Substitutions in a minibinder against a bacterial Aha1-like domain protein

Target, a bacterial Activator of Hsp90 ATPase homologue 1/2-like C-terminal domain-containing protein: MKNRTTVERKSERETVVTRTFNAPARIVFEAWTKPELFKKWWVPKSMGMTLVSCEMDVRTGGTYRLVFGQGMAFFGRYTEVTPHSRLVWTNEEGGDDASVTTVTFEEKEGKTLLVVSELYPSKEALDAAGGAAEALVETFQQLDELLVTLGASAGRA

Starting binder, 75 residues: RRLSRREREEAIREAAERFRDGMEERAERFGLPGFDPDNFDPGAMTADDVRRFAQKYKFAALPLALEFLEVLDAQ

Folding the sequences together gives this model.
Amino acid sequence: MKNRTTVERKSERETVVTRTFNAPARIVFEAWTKPELFKKWWVPKSMGMTLVSCEMDVRTGGTYRLVFGQGMAFFGRYTEVTPHSRLVWTNEEGGDDASVTTVTFEEKEGKTLLVVSELYPSKEALDAAGGAAEALVETFQQLDELLVTLGASAGRA
Amino acid sequence: RRLSRREREEAIREAAERFRDGMEERAERFGLPGFDPDNFDPGAMTADDVRRFAQKYKFAALPLALEFLEVLDAQ
């Protein structure tokens, strides 16, 4: 079975991106929650840049801040952290158009079904943010590559 | 080597055009239904306008915005 990234506009205010990864939920969750791993895959390589800093306090009520050059940053707060299962955070750089991201991790047979939901405050906010599906397709390929490396290192060699 | 006023204005105009063209391509490619190219005027945007735009549109805009900001911030 081929692993594909799917992108769906579930409602006027919500997009959903789904992909199965060939790694257990614990390992996929670490790639989303450890700054030293997250920074390796989250920025599309086609952008030709990396994060200047990556600060993540991954706990309910904790904050995160992802800094690019030129004063650009993405930042917000985790509203739920359930290890190996669920992350919810706010994307506060959007101001009045701030969205909420939910990531769920469901493990079956050593693989993880990852679902990323982005919920916007209005149809207008979603329309303005647009679908960055190509960017997500690229970054999820990068995540898949990282997970292969982690699986090889974590093997019973 | 310092650019003349005319040369700086031309560099900004050319960068603004690249930003417009790139956003039109991404809107077509990625399906940005809220993006209206007829009401998008990067030539009138300040650096702060460009930053707010990129914060809102995230990776759909970020690479293009960073390129434009390099020209705008070269003052």

The target site comprised a hydrophobic surface including Trp42, Pro44, Met47, Met49, Phe68, Met72 and Phe74, the polar residues Gln70 and Glu93, and a stretch rich in alanine and glycine from Asp127 to Ala135. All structures and outcomes were computed rather than measured, so every statement about binding is a prediction drawn from a modeled interface. Each variant was compared with its parent, the best design at that point, and its substitutions were carried forward only where stated.

(1) A54L/Y57V altered two residues in binder helix 2, where Ala54 lay against target Met72 and Tyr57 against target Ala128. The pair was predicted to destabilize the complex severely. No reliable binding pose emerged, so crowding by leucine and loss of aromatic packing remained only possible explanations.

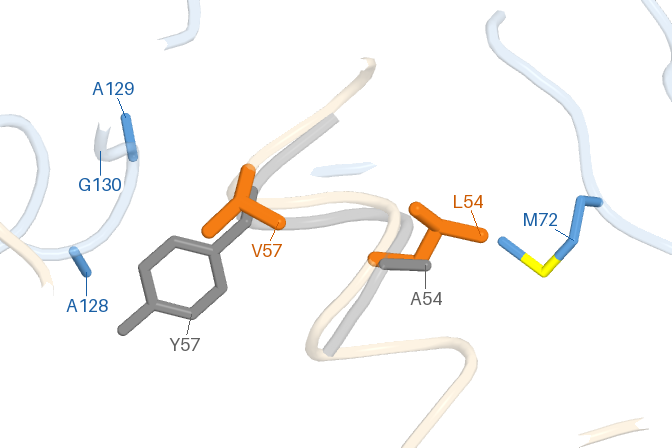
A54L/Y57V is shown with old side chains in gray, new ones in orange, and target Met72, Ala128, Ala129 and Gly130 in blue. In every panel, a dashed line is a polar contact in that particular model; only those that persist from model to model count as bonds in the text.

(2) F59W/D73L replaced the binder's loop residue Phe59, which contacted target Trp42, Pro44, Met47, Phe68 and Ala135, and Asp73, which grazed target Gln70. Predicted affinity increased greatly, and the variant became the parent. Trp59 kept those partners and added target Val43, Met49 and Phe74, while Leu73 remained peripheral. The larger indole ring probably covered the hydrophobic surface more fully, although neither substitution was tested alone.

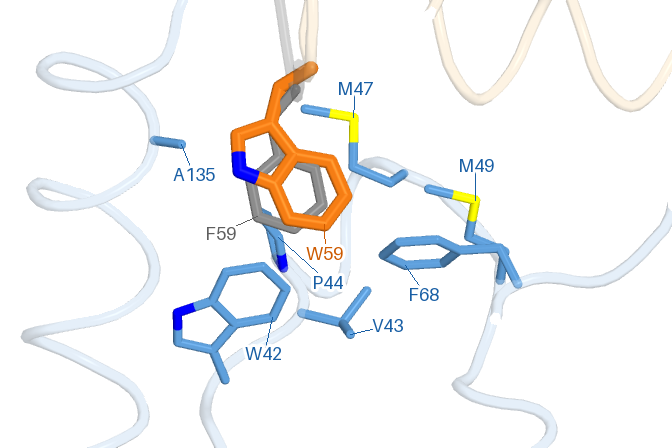
F59W is shown among target Trp42, Val43, Pro44, Met47, Met49, Phe68 and Ala135.

(3) E70Q neutralized Glu70 in binder helix 3, which just reached target Gln70. The predicted effect was neutral, and the parent was retained. The new glutamine packed against target Gln70, but neither that contact nor the charge appeared to matter much.

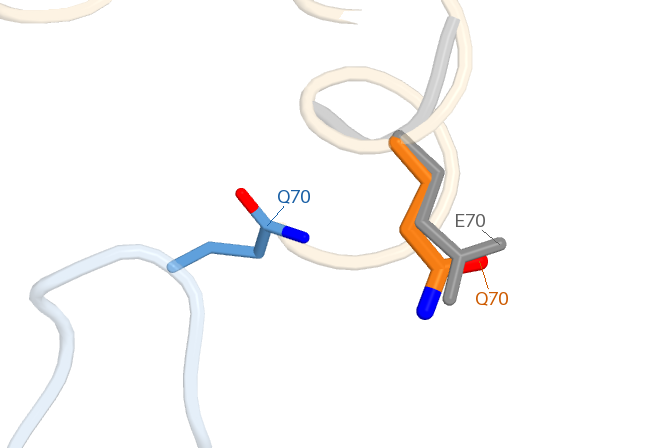
E70Q appears beside target Gln70.

(4) K56Y/L62W placed aromatic rings at binder Lys56, which touched target Ala128, and Leu62, which sat against target Met49, Phe68, Met72 and Phe74. The calculation disfavored this variant. Both positions kept their partners and Trp62 added target Ala73, but binder Trp59 lost target Val43 and Phe68. A second bulky ring may have displaced the first.

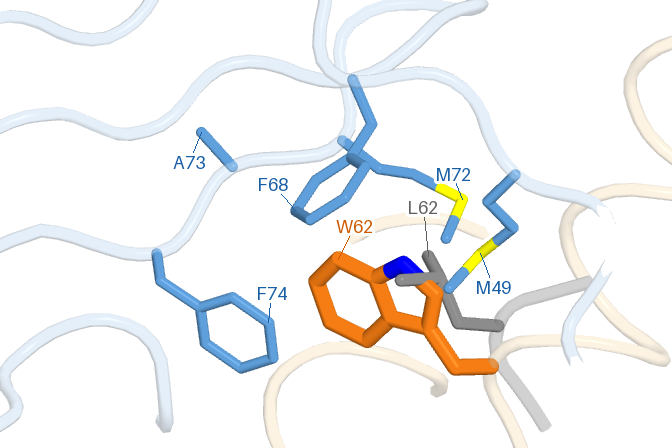
L62W is drawn with target Met49, Phe68, Met72, Ala73 and Phe74.

(5) L32F/E70R enlarged the binder's loop residue Leu32, which rested on target Gly130, and reversed the charge of Glu70, marginally in contact with target Gln70. These substitutions were expected to hurt. The contacts were essentially unchanged and did not explain the result.

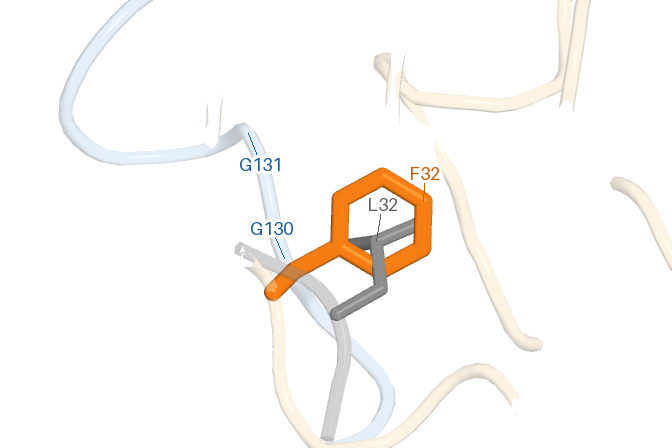
L32F is shown near target Gly130 and Gly131.

(6) R51S/L62V shortened two binder side chains. Arg51 in helix 2 hydrogen-bonded to the backbone of target Gln70 and touched target Gly71 and Met72, while Leu62 lay on the hydrophobic surface. Predicted affinity decreased. Ser51 made no persistent contact and Val62 lost target Phe68, suggesting that one or both lacked the necessary reach.

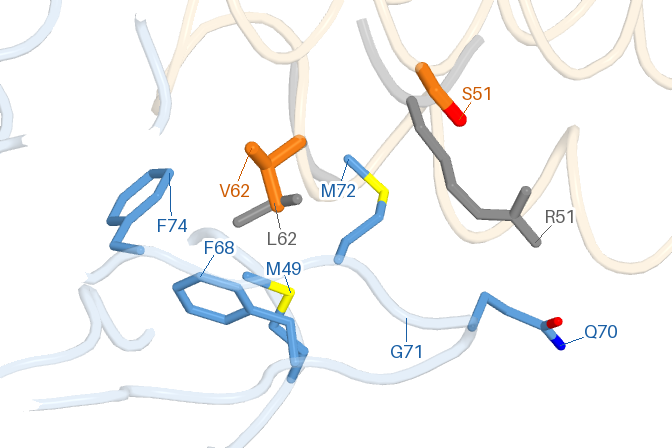
R51S/L62V appears with target Met49, Phe68, Gln70, Gly71, Met72 and Phe74.

(7) R26L/F30Q modified binder helix 1, where Arg26 brushed target Met47 and Phe30 contacted target Gly131 and Glu134. Predicted affinity was about the same, and the parent was kept. Neither new residue engaged the target steadily. The old contacts may have been dispensable, or offset by shifts elsewhere, such as binder Leu62 meeting target Met47.

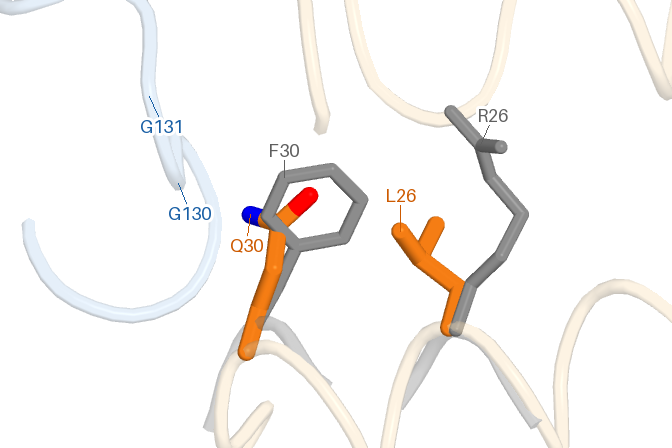
R26L/F30Q is shown with target Gly130 and Gly131, the old binder superimposed on the new pose.

(8) G34N added a polar side chain at Gly34, a binder loop position in faint contact with target Asp127. The calculation favored the substitution, and it was carried forward. Asn34 only skimmed target Glu124 and Asp127, so contacts offered little explanation. Replacing a flexible glycine may have steadied the loop.

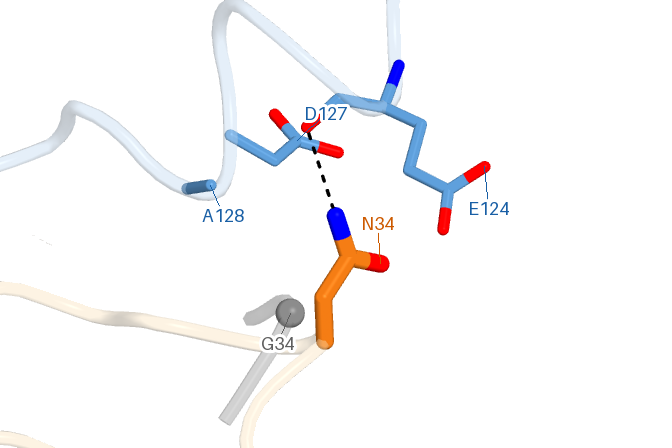
G34N is drawn near target Glu124, Asp127 and Ala128.

(9) P63T/L69G changed binder helix 3, where Pro63 met target Met47 and Leu69 met target Gln70 and Met72. The predicted effect was strongly negative. Thr63 still touched target Met47, but Gly69 lost target Met72, and binder Arg51 lost its hydrogen bond. Glycine plausibly removed packing and loosened the helix, although the proline replacement may also have contributed.

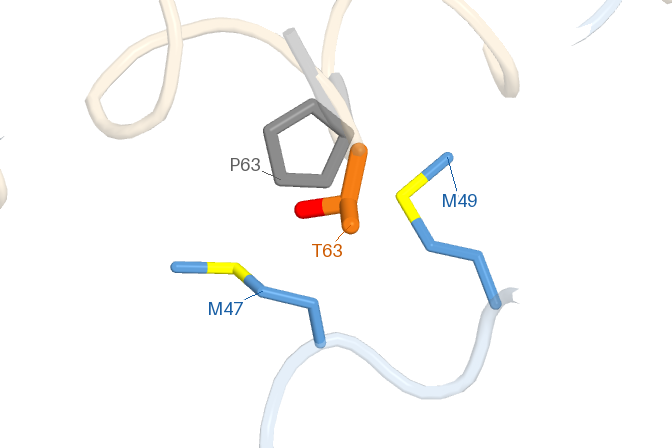
P63T appears with target Met47 and Met49.

(10) P63K/E70A replaced binder Pro63, next to target Met47, and Glu70, which in this parent packed against target Gln70. The variant was predicted to destabilize the complex. Lys63 kept the methionine contact, Ala70 scarcely reached the target, and binder Trp59 exchanged target Met49 for Ala132. A flexible, charged lysine may have suited the methionines less well than proline did.

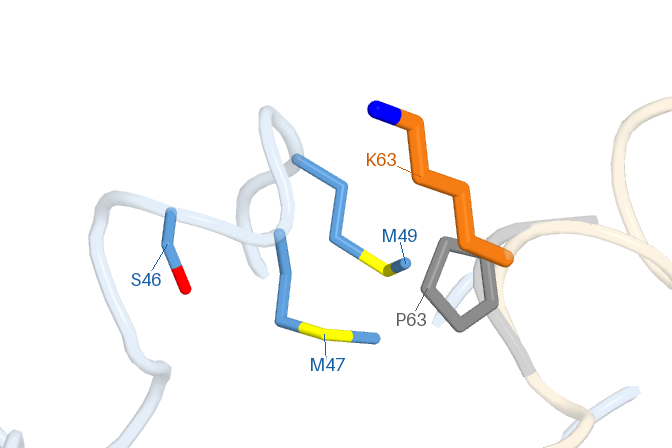
P63K is shown with target Ser46, Met47 and Met49.

(11) R26W put a large aromatic group at binder Arg26, which only grazed target Met47. The substitution was disfavored by the calculation. Trp26 found no stable partner, and binder Phe30 lost target Gly131. Since the earlier variant containing Leu26 was tolerated, tryptophan's bulk was a likelier cause than the missing charge.

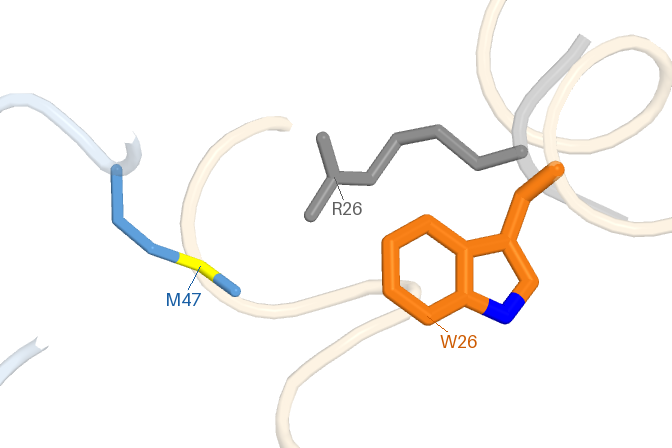
R26W is drawn with target Met47.

(12) P63L changed only binder Pro63, which rested against target Met47. The predicted effect was negative. Leu63 contacted target Met49 instead, and binder Leu66 lost its own contact with that residue. Proline is compact and well suited to the start of a helix, which may explain why variants with threonine, lysine or leucine here all fell behind.

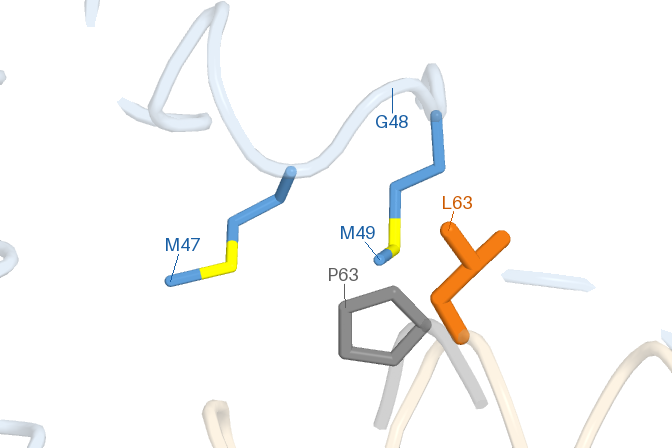
P63L appears beside target Met47, Gly48 and Met49.

(13) L69K/E70Y replaced adjacent binder residues that both contacted target Gln70, with Leu69 also reaching target Met72. Predicted affinity decreased sharply. Tyr70 made little contact, while Lys69 kept leucine's partners and hydrogen-bonded to the backbone of target Gln70. Binder Arg51 lost its bond to that backbone and its packing against target Gly71 and Met72, suggesting that lysine had displaced a more useful interaction.

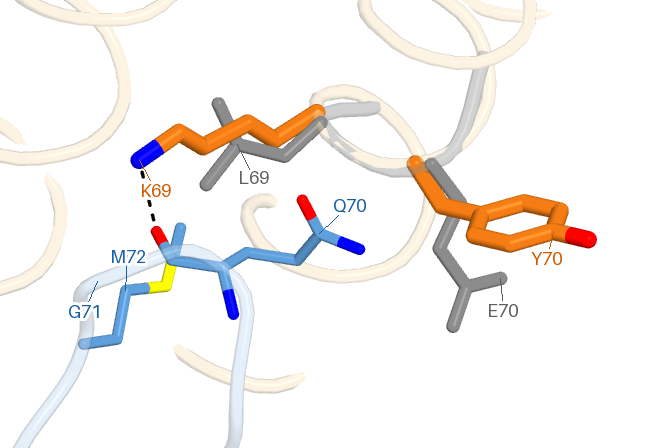
L69K/E70Y is shown with target Gln70, Gly71 and Met72.

(14) F30Y/W59H altered binder Phe30, which touched target Gly131 and Glu134, and Trp59, which spanned the hydrophobic surface. The calculation strongly disfavored the pair. Tyr30 kept its partners and added target Gly130, whereas His59 touched only target Gly131, Ala132 and Ala135. Withdrawal of this smaller, more polar ring from the target's aromatic and methionine residues was the probable cause.

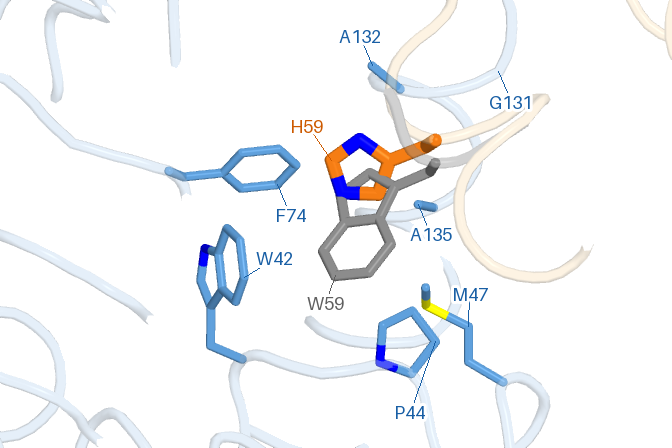
W59H is drawn with target Trp42, Pro44, Met47, Phe74, Gly131, Ala132 and Ala135.

(15) K58Q/W59H combined the same replacement of Trp59 with neutralization of binder Lys58, a loop residue that formed a salt bridge with target Glu93. The combination was expected to hurt substantially. The binder could not be placed with confidence, possibly because loss of the charge pair compounded the loss of hydrophobic packing.

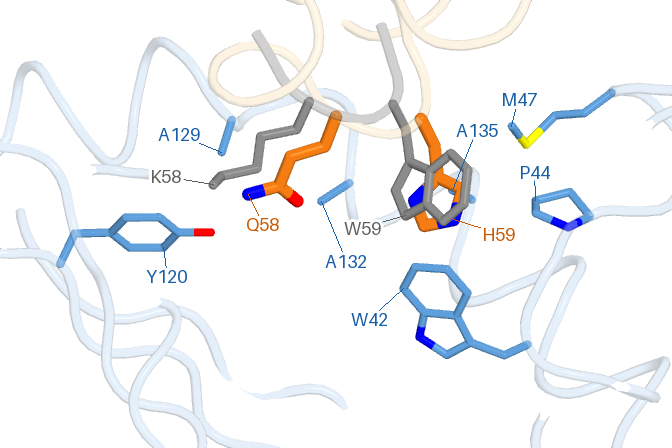
K58Q/W59H appears with target Trp42, Pro44, Met47, Tyr120, Ala129, Ala132 and Ala135.

(16) R29E/W59G reversed the charge of Arg29 in binder helix 1, salt-bridged to target Glu134, and removed the Trp59 side chain from the hydrophobic surface. A large decrease in affinity was predicted. No dependable pose was obtained. Lost ring packing and repulsion between the glutamates were both plausible causes, but could not be separated.

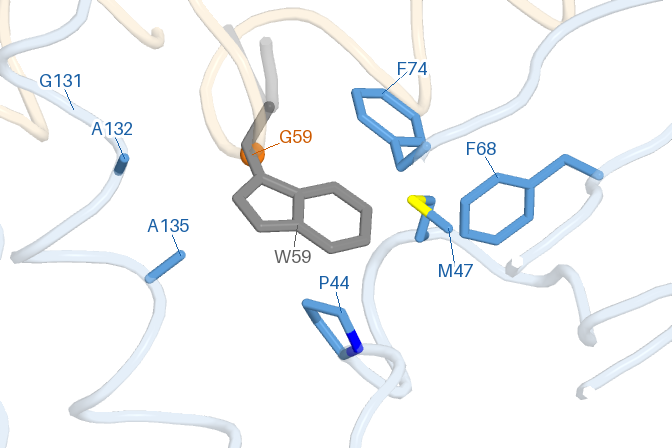
W59G is shown with target Pro44, Met47, Phe68, Phe74, Gly131, Ala132 and Ala135.

(17) G31Y/F68Y introduced tyrosines at binder Gly31, a loop residue that brushed target Asp127, and binder Phe68, a helix 3 residue without lasting target contact. The variant was predicted to stabilize the complex and became the parent. Neither tyrosine gained contacts. Elsewhere, binder Gln55 gained target Met72 and Phe74, Phe30 traded target Glu134 for Gly130, and Arg51 and Trp59 lost some packing. Any benefit was presumably indirect, perhaps through a less flexible loop.

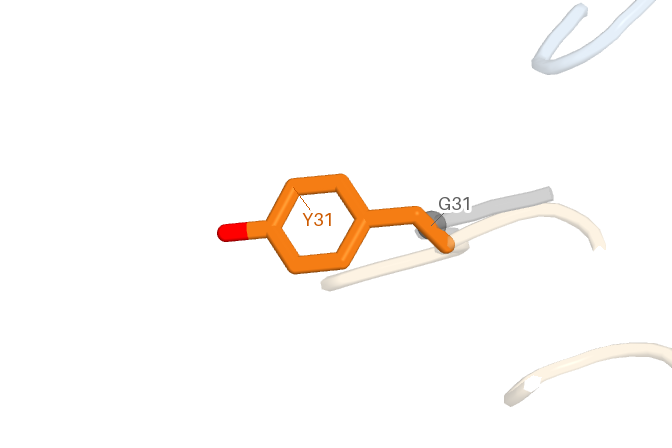
G31Y is shown with no target residue close enough to be drawn.

(18) Q55E/K58R replaced Gln55 in binder helix 2, which hydrogen-bonded to the backbone of target Ala73 and touched target Met72, Phe74 and Glu93, and Lys58, which paired with target Glu93 and touched target Ala129. The predicted effect was negative. Arg58 preserved the salt bridge, but Glu55 lost the hydrogen bond and contacted only target Glu93. Glutamate lacks the amide's hydrogen-bond donor and probably also repelled this acidic neighbor.

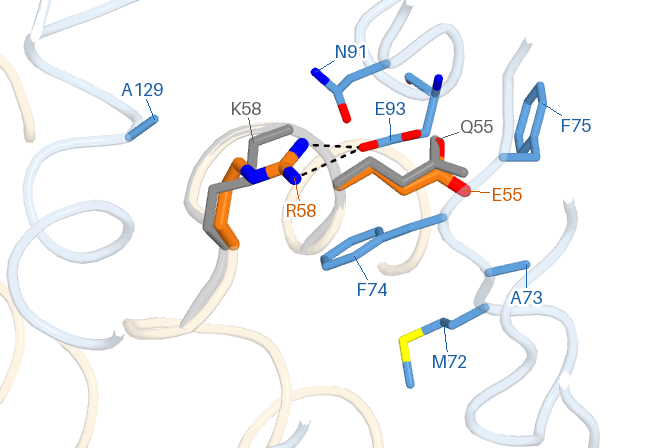
Q55E/K58R is drawn with target Met72, Ala73, Phe74, Phe75, Asn91, Glu93 and Ala129.

The best design was variant 17, which carried G31Y/G34N/F59W/F68Y/D73L. The calculation strongly favored it over the starting binder, and its interface was modeled with confidence.

Final binder: RRLSRREREEAIREAAERFRDGMEERAERFYLPNFDPDNFDPGAMTADDVRRFAQKYKWAALPLALEYLEVLLAQ

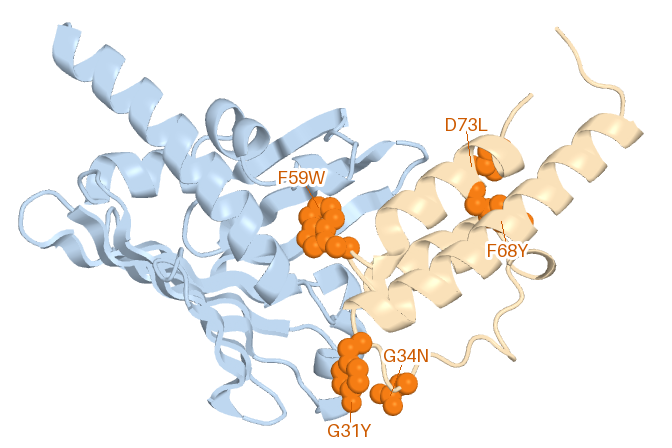
The final complex is shown with the target in pale blue, the binder in pale orange and the substituted side chains as orange spheres.

Overall, the predictions favored a large aromatic residue at binder position 59, with tryptophan the best of those tried, on the target surface around Trp42, Met47 and Phe68. In binder helix 3, they favored keeping compact Pro63 and medium-sized aliphatic Leu62 and Leu69. The preferred polar contacts ran from binder Arg51 and Gln55 to the target backbone at Gln70 and Ala73, and from a positive side chain at binder position 58 to target Glu93. Variants replacing binder loop glycines 31 and 34 were also favored, without clear new contacts at those positions.

The predictions argued against histidine or glycine at binder position 59, tryptophan at 26, a larger or smaller residue at 62, replacement of Pro63, glycine or lysine at 69, and an acid at 55. Most of these preferences rested on paired substitutions, so their assignment to single positions remained an inference.